# Reading a nanobody interface with a DegV family protein

The target is a DegV family protein from a Clostridiaceae bacterium, possibly just one domain of it, and the binder is a nanobody. Every structure and outcome here comes from prediction; none has been measured.

Target sequence: MTRGTMDVIRKLSDKMPDNTKEAVINYIENTDTAIGVYNALKTKAPYLPIKLRKSGPVLAIHVGLGFVSVSYITE

Starting nanobody: QVQLVESGGGLVQAGGSLRLSCAASGSISSNNSTGWYRQAPGKQRELVATIFEDGITLYADSVKGRFTISRDNAKNTVYLQMNSLKPEDTAVYYCRHVDGYGFGFPDYWGQGTQVTVSS

Predicted starting complex, target first:
């Protein structure tokens, strides 16, 4: 796993709010980063429900195929 | 340290099935994932399927509905059931283990097992 991928994984997982109830990992083609984020969040919060969601082609046009984000749900 | 041993590859006719096994040994942490990647000659290595410690799975679009990843935790073994095989599935299949233990999330690779699908 590359250093750049690990940095992205760390940045995305470190943003988790303390009162998170669920996380959704959004990705397009970058499955390596999505897998890494999944594992990082489970290490921090072992019982957290996590969904992996592949985003459609409209988002890919705007952000590129390497895009990964995490939506944290606190309610 | 994690060591991975793949098995189950071989030659099969199109439409046939194979079951790959990836046996893991060594210090396996919680909150890990194990998966399969493949590389055909002249192509980049690509994800086939991953199973996470909690049982959630992720598949490449090209194999959805034909391949099934599963885990036997008692044997520390992950399986890939490959049905309805096509010549395009011909590749070396590698097991990959991503360990959530420790800093940096180290990953490990097996040596690969050849799958050849003849028409």
């Amino acid at each position: 796993m590359t250093r750049g991928t690990m940095d992205v994984i760390r940045k995305l997982s470190d943003k988790m709010p303390d009162n998170t109830k669920e996380a959704v990992i959004n990705y397009i083609e970058n499955t390596d980063t999505a897998i890494g984020v999944y594992n990082a969040l489970k290490t921090k919060a072992p019982y957290l429900p996590i969904k992996l969601r592949k985003s459609g082609p409209v988002l890919a046009i705007h952000v590129g195929l390497g895009f990964v984000s995490v939506s944290y749900i606190t309610e | 340290q994690v060591q991975l041993v793949e098995s189950g590859g071989g030659l099969v006719q199109a439409g046939g099935s194979l079951r790959l096994s990836c046996a893991a040994s060594g210090s396996i942490s919680s909150n890990n994932s194990t998966g399969w990647y493949r590389q055909a000659p002249g192509k980049q290595r690509e994800l086939v399927a991953t199973i996470f410690e909690d049982g959630i799975t992720l598949y490449a679009d090209s194999v959805k509905g034909r391949f099934t990843i599963s885990r036997d935790n008692a044997k520390n073994t992950v399986y890939l059931q490959m049905n309805s095989l096509k010549p395009e599935d011909t590749a070396v299949y590698y097991c990959r283990h991503v360990d959530g233990y420790g800093f940096g999330f180290p990953d490990y690779w097996g040596q690969g097992t050849q799958v050849t699908v003849s028409s």

Residues are numbered sequentially along each chain, without an antibody numbering scheme.

The nanobody sits against a target helix. In CDR2, Thr50, Phe52, Ile56 and Leu58 cover the target's Ile35 and Tyr38, while Asp54 forms a salt bridge with target Lys42. CDR1 reaches target Asn39, Lys42 and Thr43. Binder Arg96 and Asp61 pair with target Asp32 and Lys54, respectively.

Each mutant is built from and compared with the template, the best design so far.

## 1. I56D+L58F

With I56D+L58F, predicted affinity falls sharply. In the template, Ile56 rests against target Tyr38 and Leu58 against target Ile35; the mutant has no reliable placement. A charge beside the aromatic ring or extra bulk near Ile35 could be responsible.

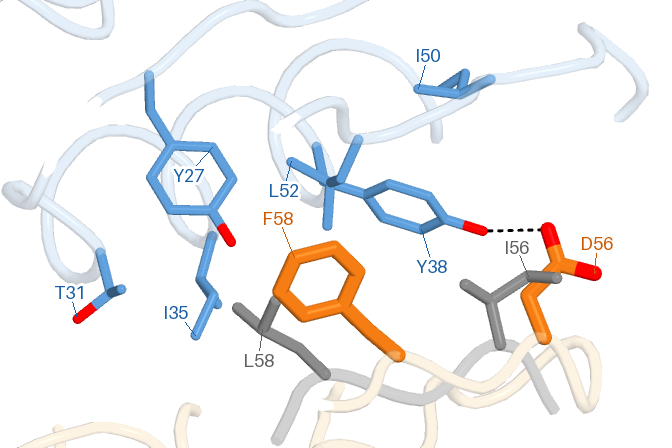
I56D+L58F near target Ile35 and Tyr38, with old side chains gray, new ones orange and target residues blue. Throughout, dashed lines are the polar contacts of just the one model drawn; the discussion ignores those that don't recur across predictions.

## 2. T50S+D54S

T50S+D54S is far inferior by the score, and its position on the target is uncertain. Serine lacks the methyl group that Thr50 can offer target Ile35. It also lacks the charge of Asp54, which pairs with target Lys42 while hydrogen-bonding to Tyr38. Either loss may matter.

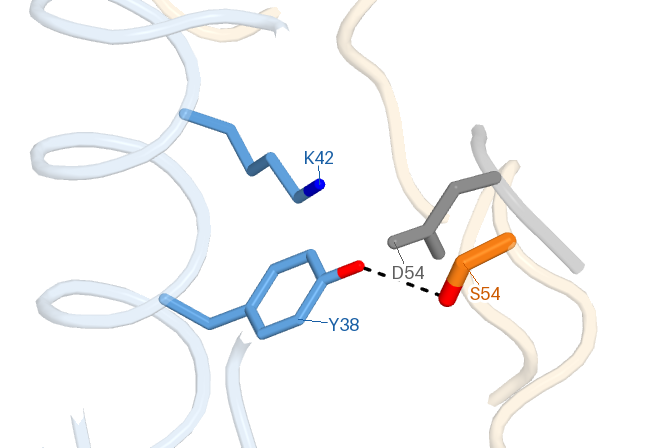
D54S beside target Tyr38 and Lys42.

## 3. L58H+F105L

Predicted affinity falls for L58H+F105L. His58 trades leucine's contact with target Ile35 for a hydrogen bond to Tyr27 and contact with Leu52. In CDR3, Leu105 settles against target Met1, which Phe105 only grazed. Elsewhere, the binder's Tyr37 and Asp61 lose their links to target Asp32 and Lys54, and these losses may outweigh the gains.

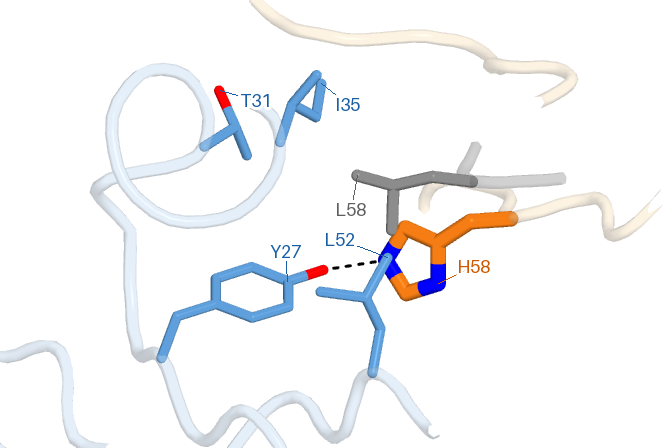
L58H among target Tyr27, Ile35 and Leu52.

## 4. T50L+D107M

T50L+D107M brings a large fall in predicted affinity, with no dependable binding arrangement. Leucine may crowd target Ile35 where the smaller Thr50 fitted. Methionine, meanwhile, cannot reproduce the hydrogen bond from Asp107 in CDR3 to the backbone of target Met1.

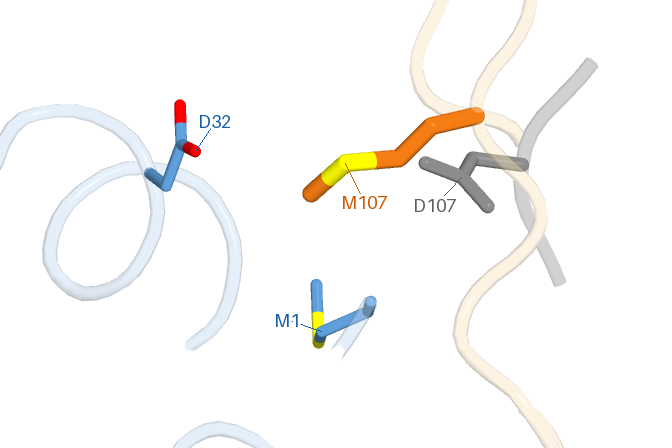
D107M near target Met1 and Asp32.

## 5. I56N+F103Y

Predicted affinity rises with I56N+F103Y, and this mutant becomes the template. Asn56 keeps isoleucine's contact with target Tyr38 and adds hydrogen bonds to that residue and the backbone of Ile50. Tyr103 in CDR3, like the phenylalanine before it, only brushes target Arg10.

The neutral amide at 56 is therefore the likelier contributor, though it is not tested alone. The gain comes despite binder Asn31 losing its hydrogen bond to the backbone of target Lys42.

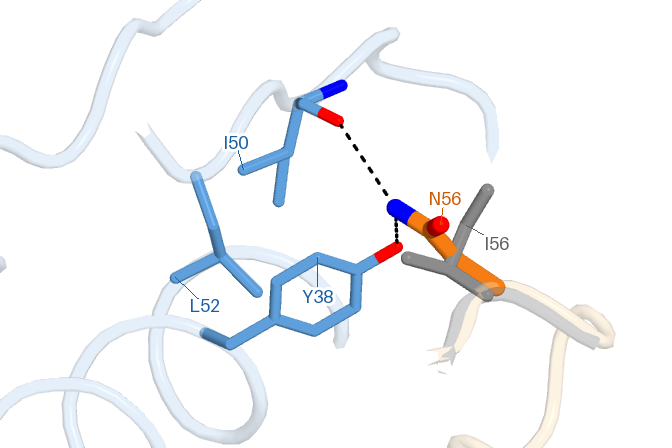
I56N beside target Tyr38, Ile50 and Leu52.

## 6. R96L+F105Y

By the score, R96L+F105Y is far inferior, and the nanobody adopts a different pose. In the template, Arg96 pairs with target Asp32, and Phe105 now lies against target Met1, Met6, Ile9 and Gly36. In the mutant, Leu96 meets target Lys51 and Tyr105 skims Arg53. Removing the salt bridge may have freed the binder to move.

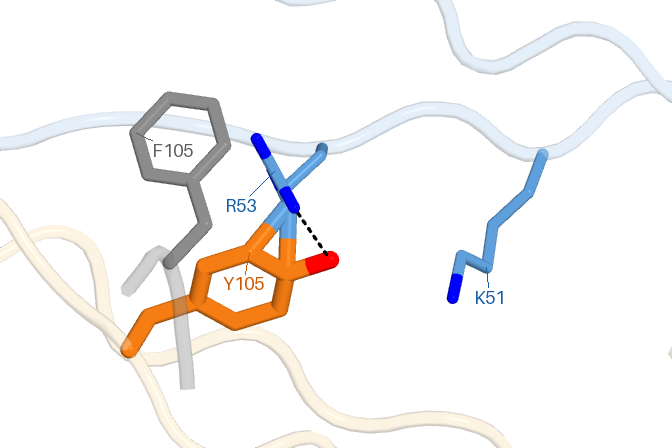
F105Y near target Lys51 and Arg53, with the old binder laid onto the new pose.

## 7. Y101F+Y103L

Y101F+Y103L leaves predicted affinity about level, so the template stays. In CDR3, Phe101 retains tyrosine's contacts with target Ile9 and Ala40 but drops those with Arg10 and Thr43. Leu103 makes no lasting contact. Neither the hydroxyl at 101 nor the ring at 103 seems essential.

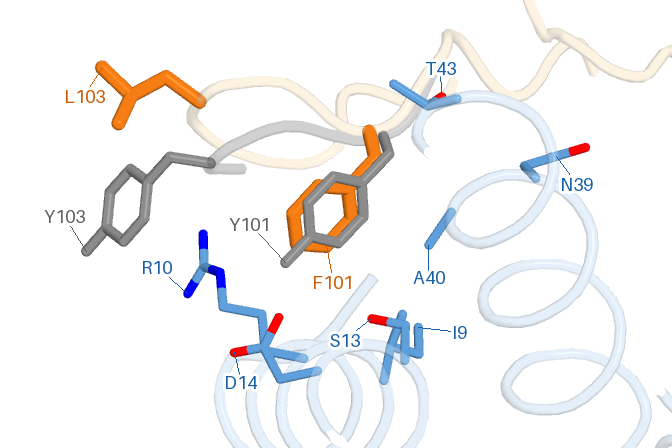
Y101F+Y103L near target Ile9, Arg10, Ala40 and Thr43.

## 8. N32A+D54S

Predicted affinity falls steeply with N32A+D54S, which cannot be placed with confidence. Asn32 in CDR1 makes only glancing contact with target Asn39, whereas Asp54 engages both Tyr38 and Lys42. Losing the aspartate is the more obvious explanation, although Asn32 could help shape its loop.

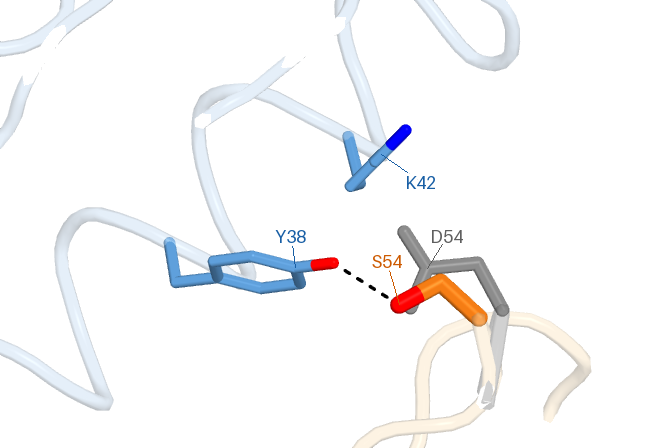
D54S next to target Tyr38 and Lys42.

## 9. N31D+F52L

N31D+F52L is much inferior by the score and yields no trustworthy pose. The Phe52 ring spans target Ile35, Tyr38 and Leu52, a surface that leucine may be too small to cover. The other substitution puts a charge where Asn31 lies against target Lys42 and Thr43. Their effects cannot be separated.

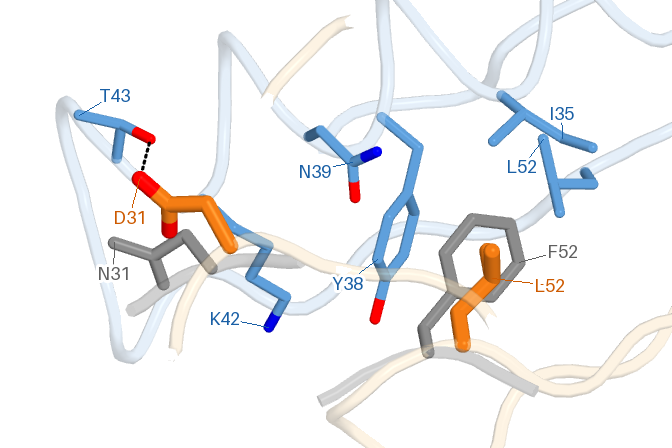
N31D+F52L near target Ile35, Tyr38, Lys42 and Thr43.

## 10. N32R+D54N

For N32R+D54N, predicted affinity falls a long way, and the docking is unresolved. Asparagine roughly preserves the shape of Asp54 but cannot form its salt bridge with target Lys42, which suggests that charge matters. However, Arg32 also adds bulk and positive charge near target Asn39.

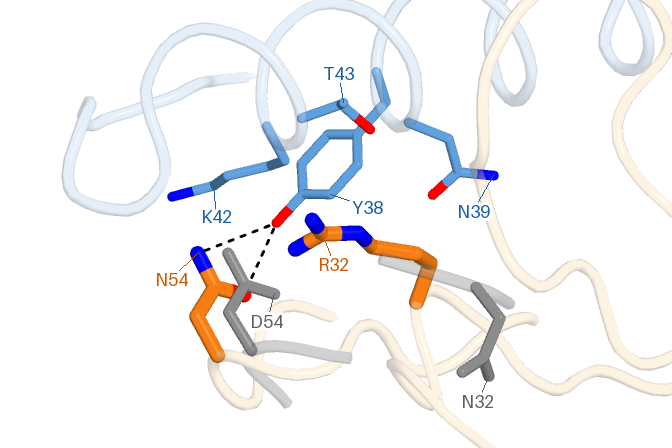
N32R+D54N around target Tyr38, Asn39 and Lys42.

## 11. V98I+G100A

V98I+G100A is superior by the score and becomes the template. Both substitutions add a single carbon in CDR3. Ile98 reaches target Met1, whereas valine only brushed Asn39. Ala100 rests against target Asn39, where glycine had no persistent contact. Modest space filling, and perhaps a stiffer loop, appear to outweigh the loss of binder Tyr37's hydrogen bond to target Asp32.

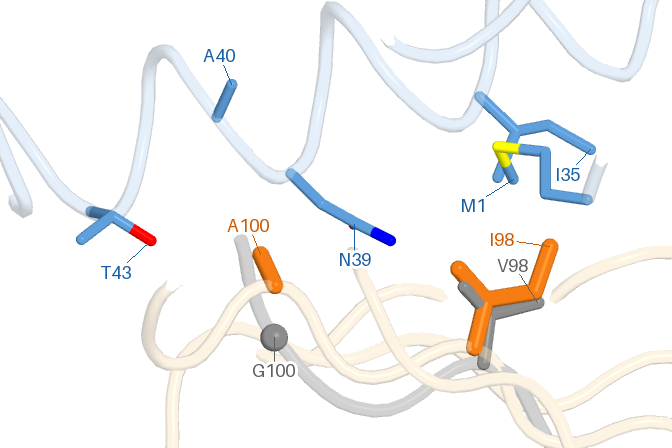
V98I+G100A near target Met1 and Asn39.

## 12. N56Y+G104V

Predicted affinity is essentially unchanged by N56Y+G104V, and neither substitution is kept. Tyr56 gives up asparagine's hydrogen bond to target Tyr38, but lies against Tyr38, Lys51 and Leu52 and bonds to the Leu52 backbone. In CDR3, Val104 loses glycine's faint contacts with target Met6 and Arg10. One workable set of contacts seems to replace another.

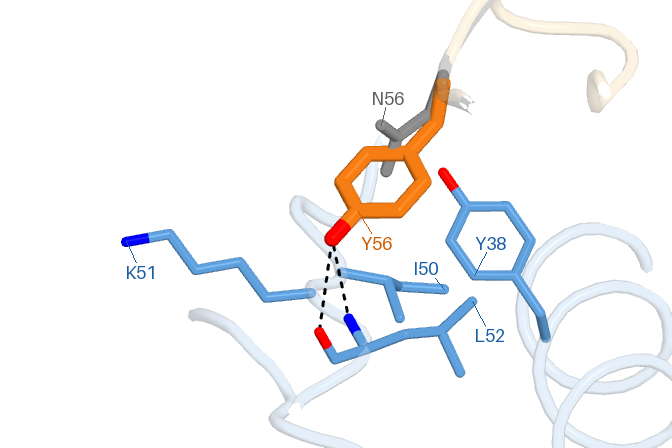
N56Y beside target Tyr38, Lys51 and Leu52.

## 13. E53S+F105Q

With E53S+F105Q, predicted affinity rises, giving a new template. Position 53 in CDR2 has no stable target contact before or after. Phe105 offered a nonpolar face to target Met6, Ile9 and Ala40. Gln105 keeps the Met6 contact, hydrogen-bonds to Asn39 and the Gly36 backbone, and makes a backbone-to-backbone bond with Met1.

Binder Asn31 also gains hydrogen bonds to target Thr43 and the Asn39 backbone, while Ile98 and Asp107 let go of Met1. Glutamine plausibly suits this partly polar surface, though Ser53 may contribute indirectly.

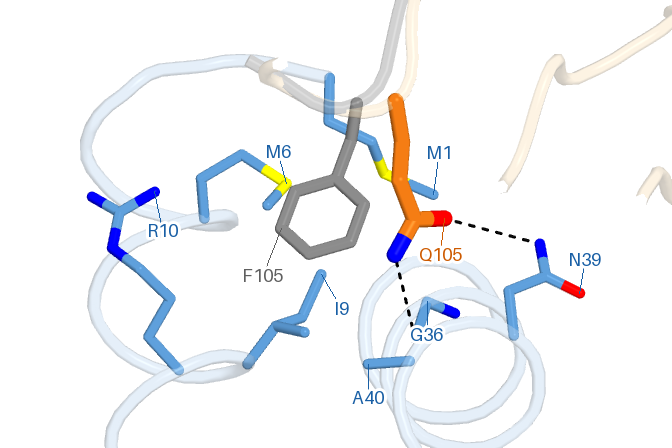
F105Q among target Met1, Met6, Gly36 and Asn39.

## 14. R96K+A100W

R96K+A100W is inferior by the score. Lys96 preserves the salt bridge with target Asp32. Trp100 extends beyond alanine's partners, target Asn39 and Thr43, to Met6, Ile9 and Ala40. However, binder Gly104 and Gln105 lose their backbone bonds to target Met1, and Gln105 loses its bond to Gly36. The large ring may displace the loop, costing more than the added contact provides.

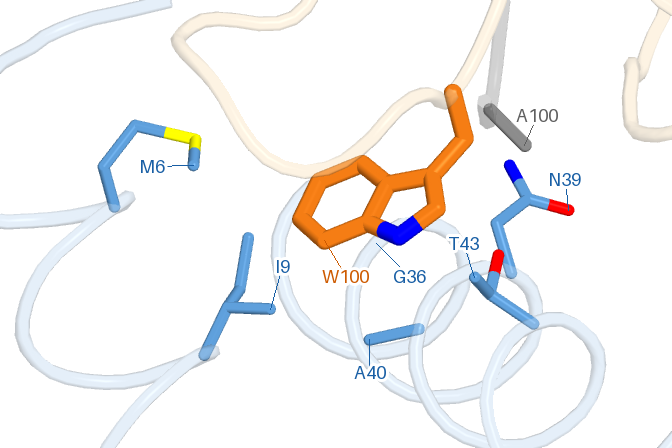
A100W against target Met6, Ile9, Asn39, Ala40 and Thr43.

## 15. F52D+D54T

Predicted affinity falls heavily for F52D+D54T, and no convincing pose emerges. Aspartate replaces the ring covering target Ile35, Tyr38 and Leu52 with a charge that would be costly to bury. Threonine removes the charge facing target Lys42. Either change could disrupt CDR2's grip.

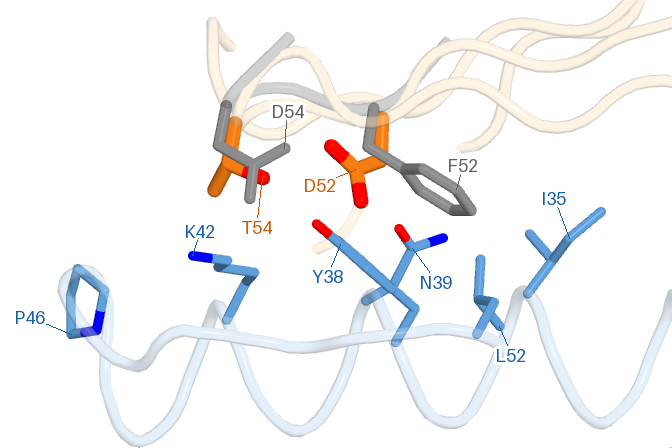
F52D+D54T near target Ile35, Tyr38 and Lys42, with the mutant laid onto the earlier design's pose.

## 16. D54S+G104K

D54S+G104K proves far inferior by the score, with no well-defined placement. Serine again removes the salt bridge to target Lys42. Lysine adds bulk and restricts the backbone where Gly104 bonds to target Met1. Every mutant lacking Asp54 fares badly, which implicates it strongly, although each carries a second substitution.

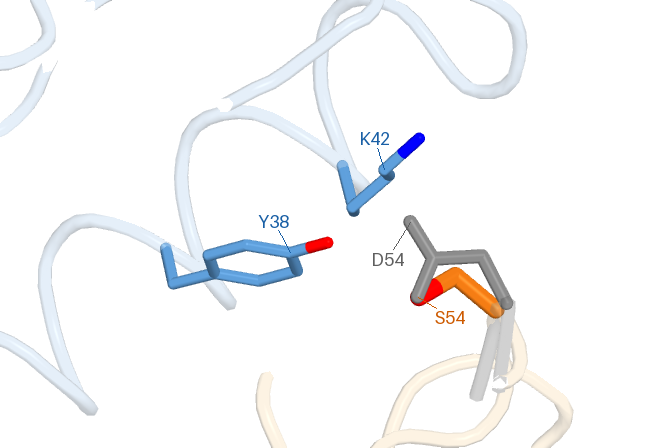
D54S near target Tyr38 and Lys42, with the mutant laid onto the earlier design's pose.

## The resulting design

The best design is mutant 13, carrying E53S+I56N+V98I+G100A+F103Y+F105Q. Its predicted affinity is far above that of the start, and its interface is modelled with confidence.

Final nanobody: QVQLVESGGGLVQAGGSLRLSCAASGSISSNNSTGWYRQAPGKQRELVATIFSDGNTLYADSVKGRFTISRDNAKNTVYLQMNSLKPEDTAVYYCRHIDAYGYGQPDYWGQGTQVTVSS

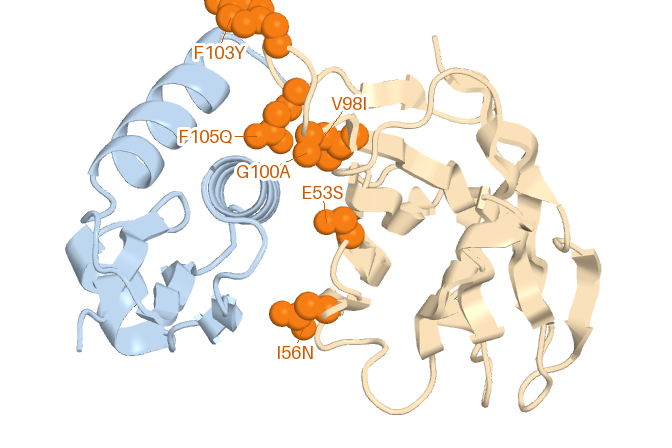
The final complex, with the target pale blue, the binder pale orange and side chains that differ from the start as orange spheres.

## What this target wants

The predictions favor a binder that covers the target's Ile35, Tyr38 and Leu52 with nonpolar groups and satisfies the charges around them. On the binder, that means an aromatic Phe52 flanked by Thr50 and Leu58, with Asp54 facing target Lys42, Arg96 facing Asp32 and Asp61 facing Lys54. Position 56 accepts asparagine or tyrosine, both able to hydrogen-bond to the target backbone.

Around target Gly36, Asn39 and Thr43, the models favor neutral polar partners at binder positions 31, 33 and 105, a small alanine at 100, and a CDR3 backbone free to bond with target Met1. Position 103 appears tolerant.

Since substitutions come in pairs, the cautions are inferences: avoid removing the charges at 54 and 96, shrinking the ring at 52, placing acids at 52 or 56, or crowding position 100.